The target is a 2-haloalkanoic acid dehalogenase from Paenibacillus.

Target sequence: MLIDQAKEVVTVLRKKYKTGLITNGKTNIQYGKIDQIGMRNDFDIIIVSEEAGVKKPDPSIFEMACTALDVRSEECIYIGDHPMNDIEGAFRAGMETIWMQANQPWQDGLTAKPLHTIDQLSKLKELL

Starting binder, a nanobody numbered sequentially along its chain: EVQLVESGGGLVQAGGSLRLSCVASGISISKNMMAWYRQPPGNERDWVATIFADIINEADSVKGRFTVSRDNAKNTLYLQMNSLEPEDTATYYCWDNLSQIWGQGTLVTVSS

Backbone model:
């Protein structure tokens, strides 16, 4: 269910945008998960923190994605569910953000101000 | 058309050295995140090492023994493998993160 929604949303958005995936973890494990859901070819770039040598929320990993896609960070919107790793990290790298509210509460002391907060990925098709 | 072609594999005695090459065509690799992977016989493909700009990151199992580098003038990625062990026996693949393209692989056999 959620996997099908994510693939549909990415397929639609790829018609208008360059798309990327940034994930923290071990390279073999993360690519295994991506392959299991069949989304290996749905992104223009995939960056796993182990192979990158740096992990979210470090701005460097977001900057690597921008460099690889030949875009500026202010041209990017980052969507994620982790307030610190995803939203604060991307915001500090100069991106706009959309927070996918799941089971992670917002954390004290964060500076990011997401453009939107959503509870379903399908809402990205309307907002973007 | 993007292609990656590995070479330099072969049979080597334990303790020996080999240098693998990966020649890229159809893309410039000068700033790409590129990696070496290996697939031991009967096993899954494992990450070995990555180079991205000035950053080099290596799997623990090869740290201190393998060195990744690239020659931008030749559009070629290298893997220098020293102090080879039988456990290093595998088909070695070059991978470009941006294009998501694999090479065809080059076989390294380390005999005891």

All structures and binding effects described here are computed, and none has been measured.

What happens on changing the binder's methionine 33 to tryptophan, in CDR1? The design scores far below the start. Met33 rests against the target's Glu51 and Ala52, whereas with tryptophan no reliable binding arrangement is predicted. The rigid double ring is probably too bulky for a space that suits a slender, flexible chain.

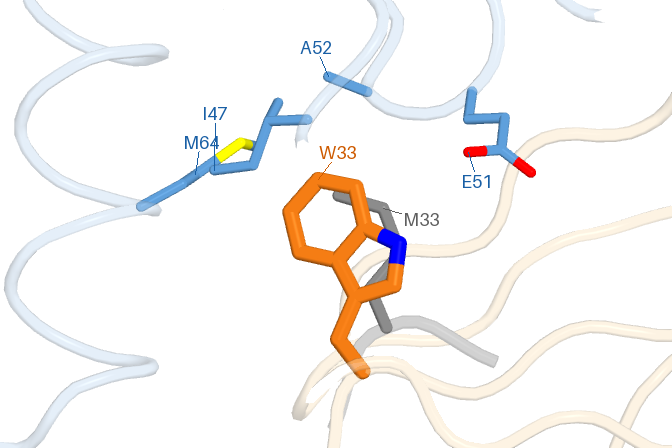
Methionine 33 to tryptophan, with the old side chain in gray, the new one in orange, and target residues Ile47, Glu51, Ala52 and Met64 in blue. These views use one predicted model apiece and draw its polar contacts as dashes; the discussion ignores those that don't recur across predictions.

How does the starting binder respond to phenylalanine 52 to leucine and isoleucine 55 to methionine in CDR2, plus leucine 98 to glutamine in CDR3? This design scores far above the start, and all three mutations are carried forward. Phe52 lay against the target's Met64, while Leu52 also reaches Thr67 and Ala68 on the same helix. Ile55 only grazed the target, but Met55 settles against its Met64 and Thr67, and Gln98 firms up Leu98's faint contact with target Ile45. Fuller coverage of this largely nonpolar patch plausibly explains the gain, though no single mutation can be credited.

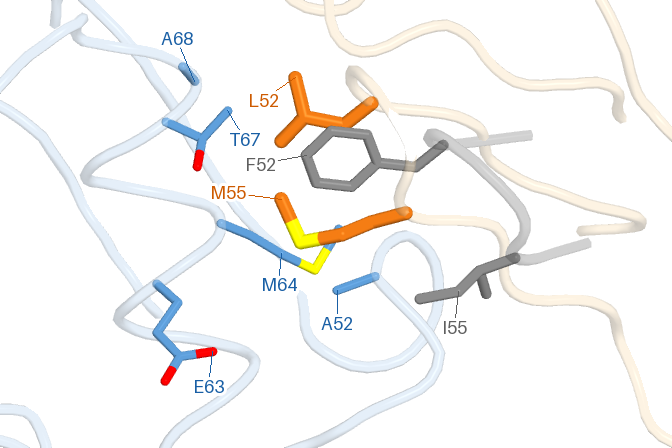
Phenylalanine 52 to leucine and isoleucine 55 to methionine, near the target's Met64, Thr67 and Ala68.

What comes of combining methionine 33 to isoleucine, leucine 52 to serine and glutamine 98 to phenylalanine in this binder? The result scores far below the best design so far. Met33 had touched the target's Ile47, Glu51, Ala52 and Met64, Leu52 its helix, and Gln98 its Ile45. Now the binder cannot be placed with confidence, and the three effects cannot be separated.

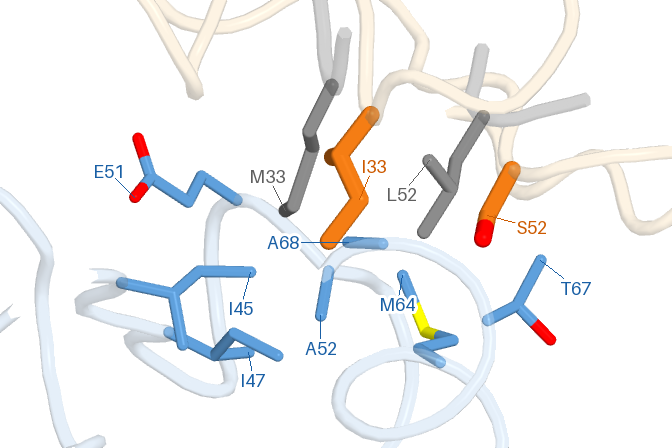
Methionine 33 to isoleucine and leucine 52 to serine, with target residues including Ile47, Glu51 and Met64.

And what of the binder's leucine 52 to serine alone? It scores far below the best design so far. Ser52 merely brushes the target's Met64 and no longer reaches Thr67 or Ala68, while binder Met33 also loses Met64. A small polar side chain seems unable to cover the surface that leucine buries.

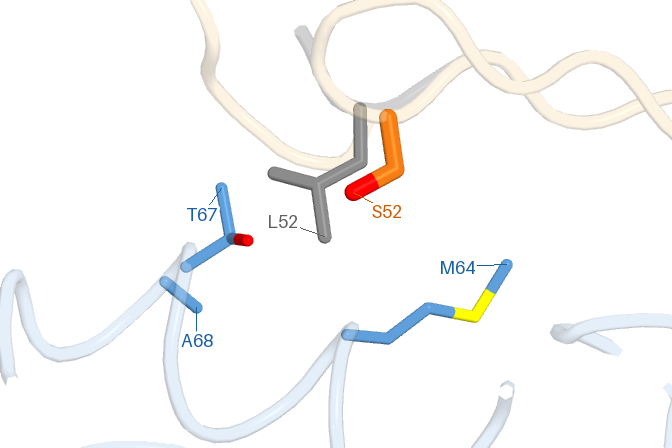
Leucine 52 to serine, beside the target's Met64, Thr67 and Ala68.

How does leucine 52 to aspartate fare at the same binder position? This mutation scores far below the leucine version. No dependable complex is predicted. Aspartate is close to leucine in size, so the likely trouble is the cost of burying a charge against the target's Met64, Thr67 and Ala68.

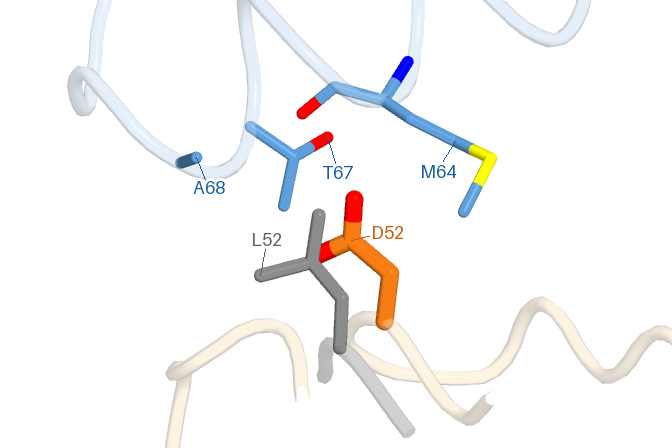
Leucine 52 to aspartate, with target residues Met64, Thr67 and Ala68.

Suppose the binder takes threonine 50 to leucine in CDR2, leucine 52 to methionine and glutamine 98 to asparagine: what follows? The combination scores far below the best design so far, with no trustworthy placement on the target. Thr50 had formed a hydrogen bond to the backbone of target Glu51, which a leucine side chain cannot do. That may contribute, although the other mutations also replace contact residues.

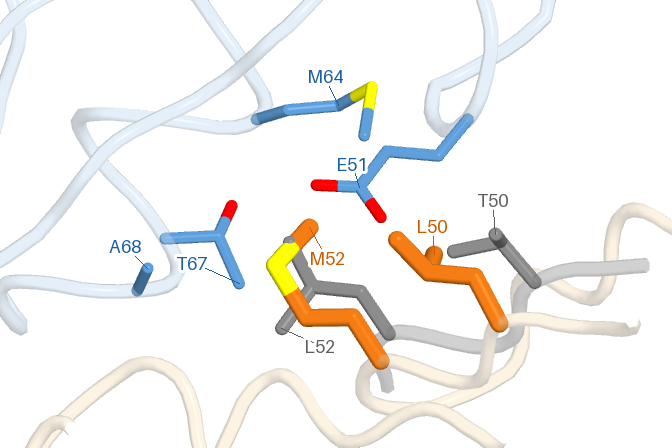
Threonine 50 to leucine and leucine 52 to methionine, near the target's Glu51, Met64, Thr67 and Ala68.

What do serine 28 to asparagine and lysine 31 to arginine do in the binder's CDR1? Together they score above the best design so far, and both are kept. Lys31 hardly reached the target's Asp70, but Arg31 forms a salt bridge with it, and binder Tyr37 gains a hydrogen bond to target Glu51. Position 28 makes no lasting contact either way. Arginine's broad charged group pairs well with a carboxylate, making it the likelier contributor, though it is not tested alone.

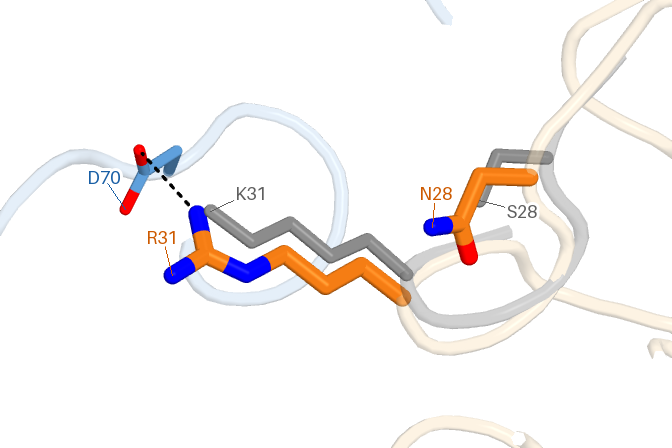
Lysine 31 to arginine and serine 28 to asparagine, with the target's Asp70.

What is the effect of tryptophan 95 to asparagine in the binder's CDR3? The design scores far below the best design so far. Trp95 donates a hydrogen bond to the target's Glu51, while Asn95 has no stable contact. Binder Asn97 gains a bond to target Tyr31, but binder Met33 comes away from Ile47, Ala52 and Met64. The large ring may therefore help position its neighbors as well as reach Glu51.

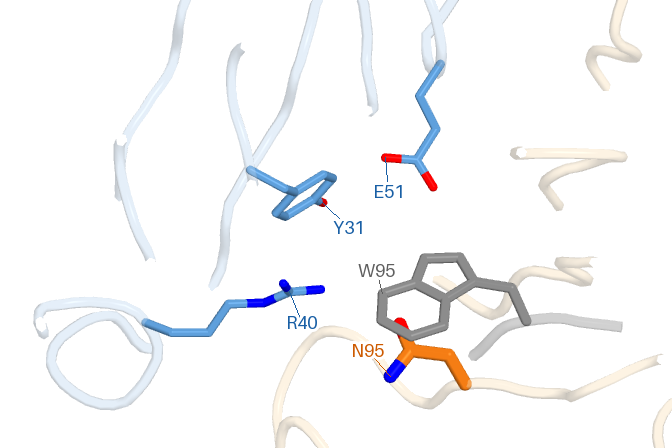
Tryptophan 95 to asparagine, near the target's Tyr31, Arg40 and Glu51.

Where does a binder with leucine 52 to methionine and, in CDR3, asparagine 97 to serine land? It scores below the best design so far. Met52 keeps the target's Met64 and Ala68 but misses Thr67. Ser97 still bonds to target Glu51, yet gives up Asn97's contact with Ile45 and its bond to the Ile46 backbone, perhaps because serine is too short. The binder's Arg31 salt bridge also disappears, and either mutation could be responsible for the drop.

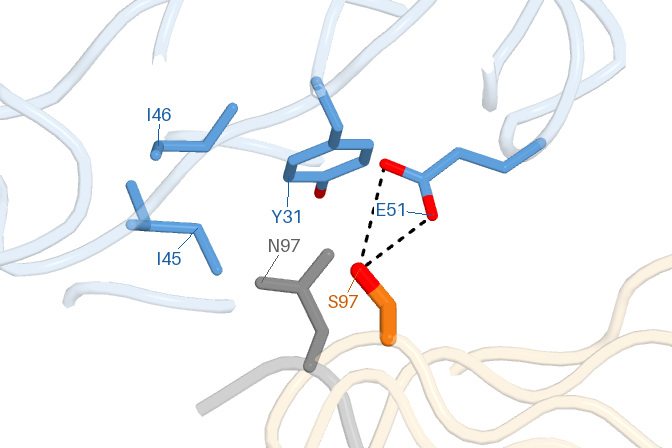
Asparagine 97 to serine, among the target's Tyr31, Ile45, Ile46 and Glu51.

What about leucine 52 to asparagine in the binder? Asparagine scores far below leucine. The contacts with target Met64, Thr67 and Ala68 give way to an uncertain placement of the whole binder. Since asparagine is neutral, polarity even without charge appears to suit this patch poorly.

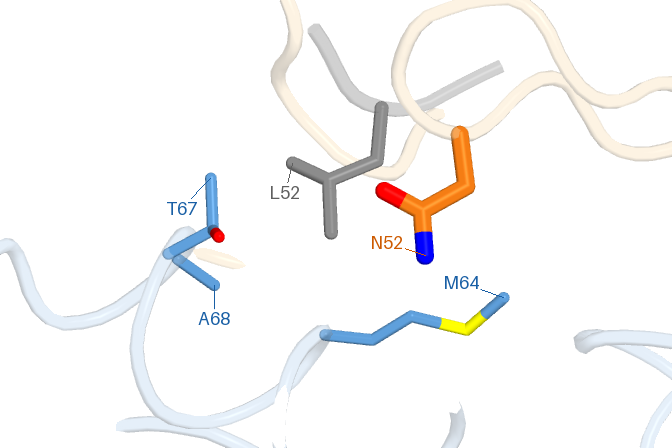
Leucine 52 to asparagine, beside the target's Met64, Thr67 and Ala68.

How does the binder fare with threonine 50 to methionine? It scores far below the best design so far. Met50 trades the hydrogen bond to the target's Glu51 backbone for contact with Met64, while binder Met33 loses both Ile47 and Met64. The longer chain probably crowds Met33 besides removing a polar anchor.

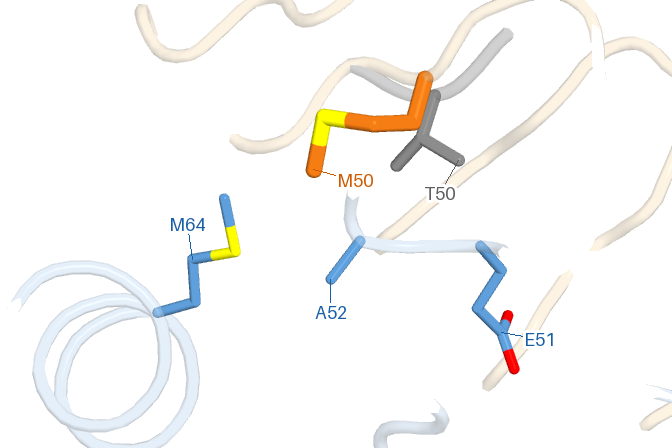
Threonine 50 to methionine, with the target's Glu51, Ala52 and Met64.

What does serine 99 to asparagine do in the binder's CDR3? This design scores above the best design so far, so Asn99 is carried forward. Neither side chain touches the target consistently, and the only contact change is a lost hydrogen bond between binder Tyr37 and target Thr27. The contacts do not explain the gain.

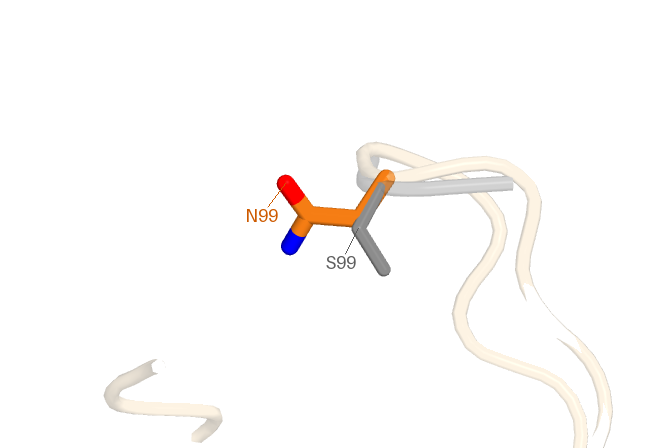
Serine 99 to asparagine, with no target residue close enough to draw.

What results from pairing the binder's arginine 31 to serine with asparagine 57 to aspartate in CDR2? The pair scores far below the best design so far. Ser31 loses the salt bridge to target Asp70. Asp57 stays against target Gly53 but drops the hydrogen bond to the Ala52 backbone, possibly because aspartate lacks asparagine's donor group. Both mutations also make the binder more negative against an acidic surface, and their shares of the loss are unknown.

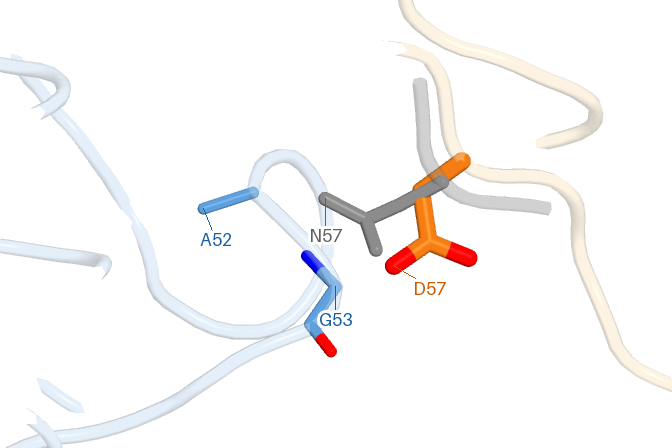
Asparagine 57 to aspartate, next to the target's Ala52 and Gly53.

How do the binder mutations arginine 31 to tyrosine, alanine 35 to valine and threonine 50 to asparagine work out together? They score far below the best design so far. Asn50 bonds to the backbones of target Glu51 and Ala52, and position 35, in CDR1, only skims Glu51 before and after. However, Tyr31 loses the target's Asp70, binder Tyr37 loses Glu51, and binder Met33 loses Ile47. These losses seem to outweigh the new bonds.

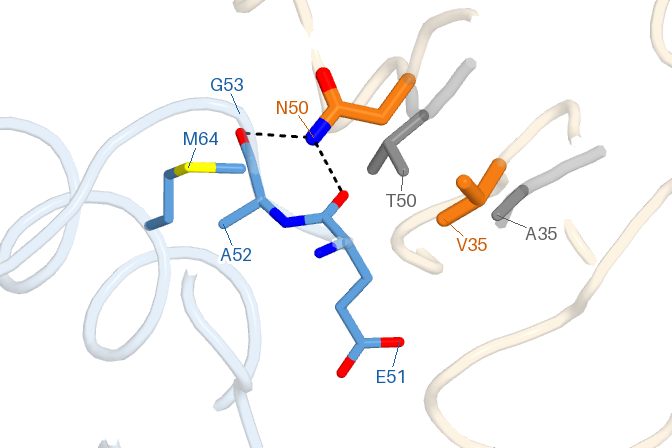
Threonine 50 to asparagine and alanine 35 to valine, near the target's Glu51, Ala52, Gly53 and Met64.

What happens with aspartate 54 to asparagine and glutamate 58 to tyrosine in the binder's CDR2? The design scores about level with the best design so far, and neither mutation is kept. Neither position engages the target steadily before or after, which fits the unchanged result.

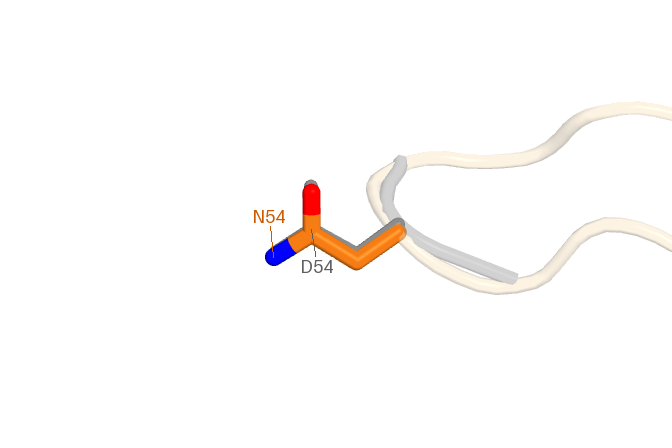
Aspartate 54 to asparagine, with no target residue near enough to show.

How does leucine 52 to tyrosine affect the binder? Tyrosine scores far below leucine, and no convincing complex is predicted. The starting phenylalanine could sit against target Met64, so a ring alone does not prevent a fit. Tyrosine's hydroxyl probably adds length and polarity that the patch around Met64, Thr67 and Ala68 cannot accommodate.

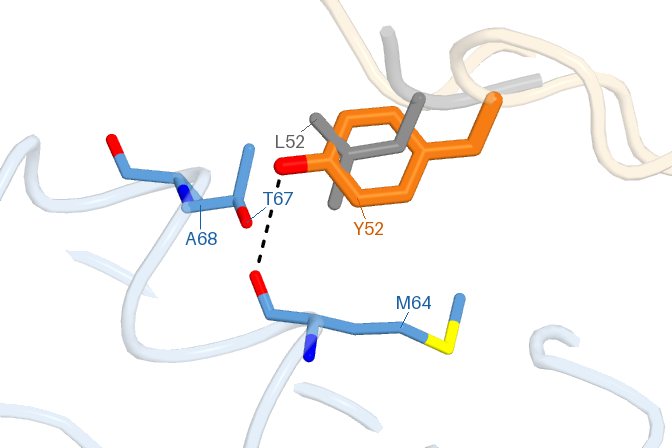
Leucine 52 to tyrosine, with the target's Met64, Thr67 and Ala68.

What if the binder combines methionine 33 to leucine, leucine 52 to aspartate and asparagine 97 to isoleucine? This design scores far below the best design so far and has no reliable position on the target. Asp52 was already damaging alone. Isoleucine also cannot make Asn97's side-chain hydrogen bonds to target Ile46 and Glu51, while the effect of Leu33 on the contacts around target Ile47 remains unresolved.

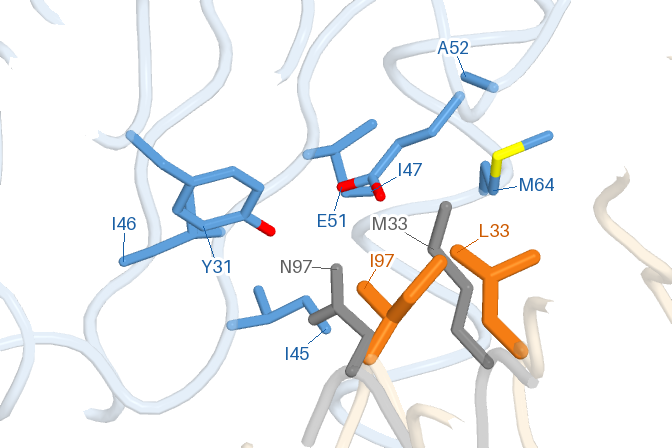
Asparagine 97 to isoleucine and methionine 33 to leucine, with target residues including Ile46, Ile47, Glu51 and Met64.

The best design overall scores far above the start and has a confidently predicted interface. It carries serine 28 to asparagine, lysine 31 to arginine, phenylalanine 52 to leucine, isoleucine 55 to methionine, leucine 98 to glutamine and serine 99 to asparagine.

Its sequence: EVQLVESGGGLVQAGGSLRLSCVASGINISRNMMAWYRQPPGNERDWVATILADMINEADSVKGRFTVSRDNAKNTLYLQMNSLEPEDTATYYCWDNQNQIWGQGTLVTVSS

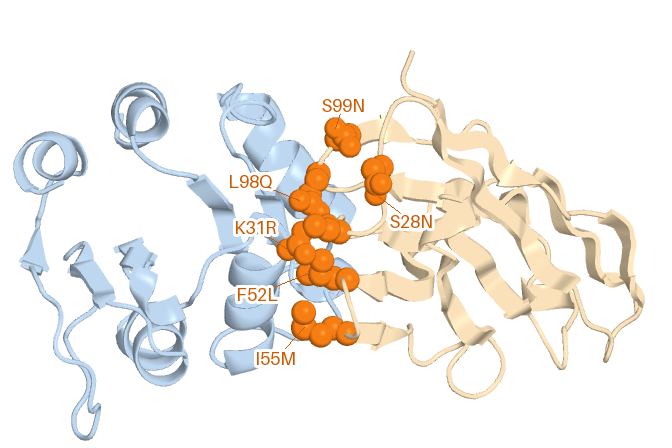
The whole final complex, with the target in pale blue, the binder in pale orange, and side chains that differ from the start as orange spheres.

For this target, the predictions favor a nonpolar patch flanked by well-placed polar contacts. Medium-sized hydrophobic side chains, the binder's Met33, Leu52 and Met55, cover the target's Ile47, Met64, Thr67 and Ala68. Beside them, target Glu51 is a hub for hydrogen bonds from binder Tyr37, Trp95 and Asn97, with Trp47 and Thr50 holding its backbone. Binder Asn57 and Asn97 bond to the target backbone at Ala52 and Ile46, respectively. Around the edge, the favored binder sets Arg31 against target Asp70, Gln98 against Ile45 and Ala68, and Gln100 against Tyr31 and Arg40. It also has Asn99, for reasons the contacts do not reveal.

The predictions argue most clearly against polar or charged residues at binder position 52, tyrosine included, and against tryptophan at 33, methionine at 50 and asparagine at 95. Replacing the binder's Arg31, Asn57 or Asn97 also looks unfavorable, although that evidence comes only from combined mutations.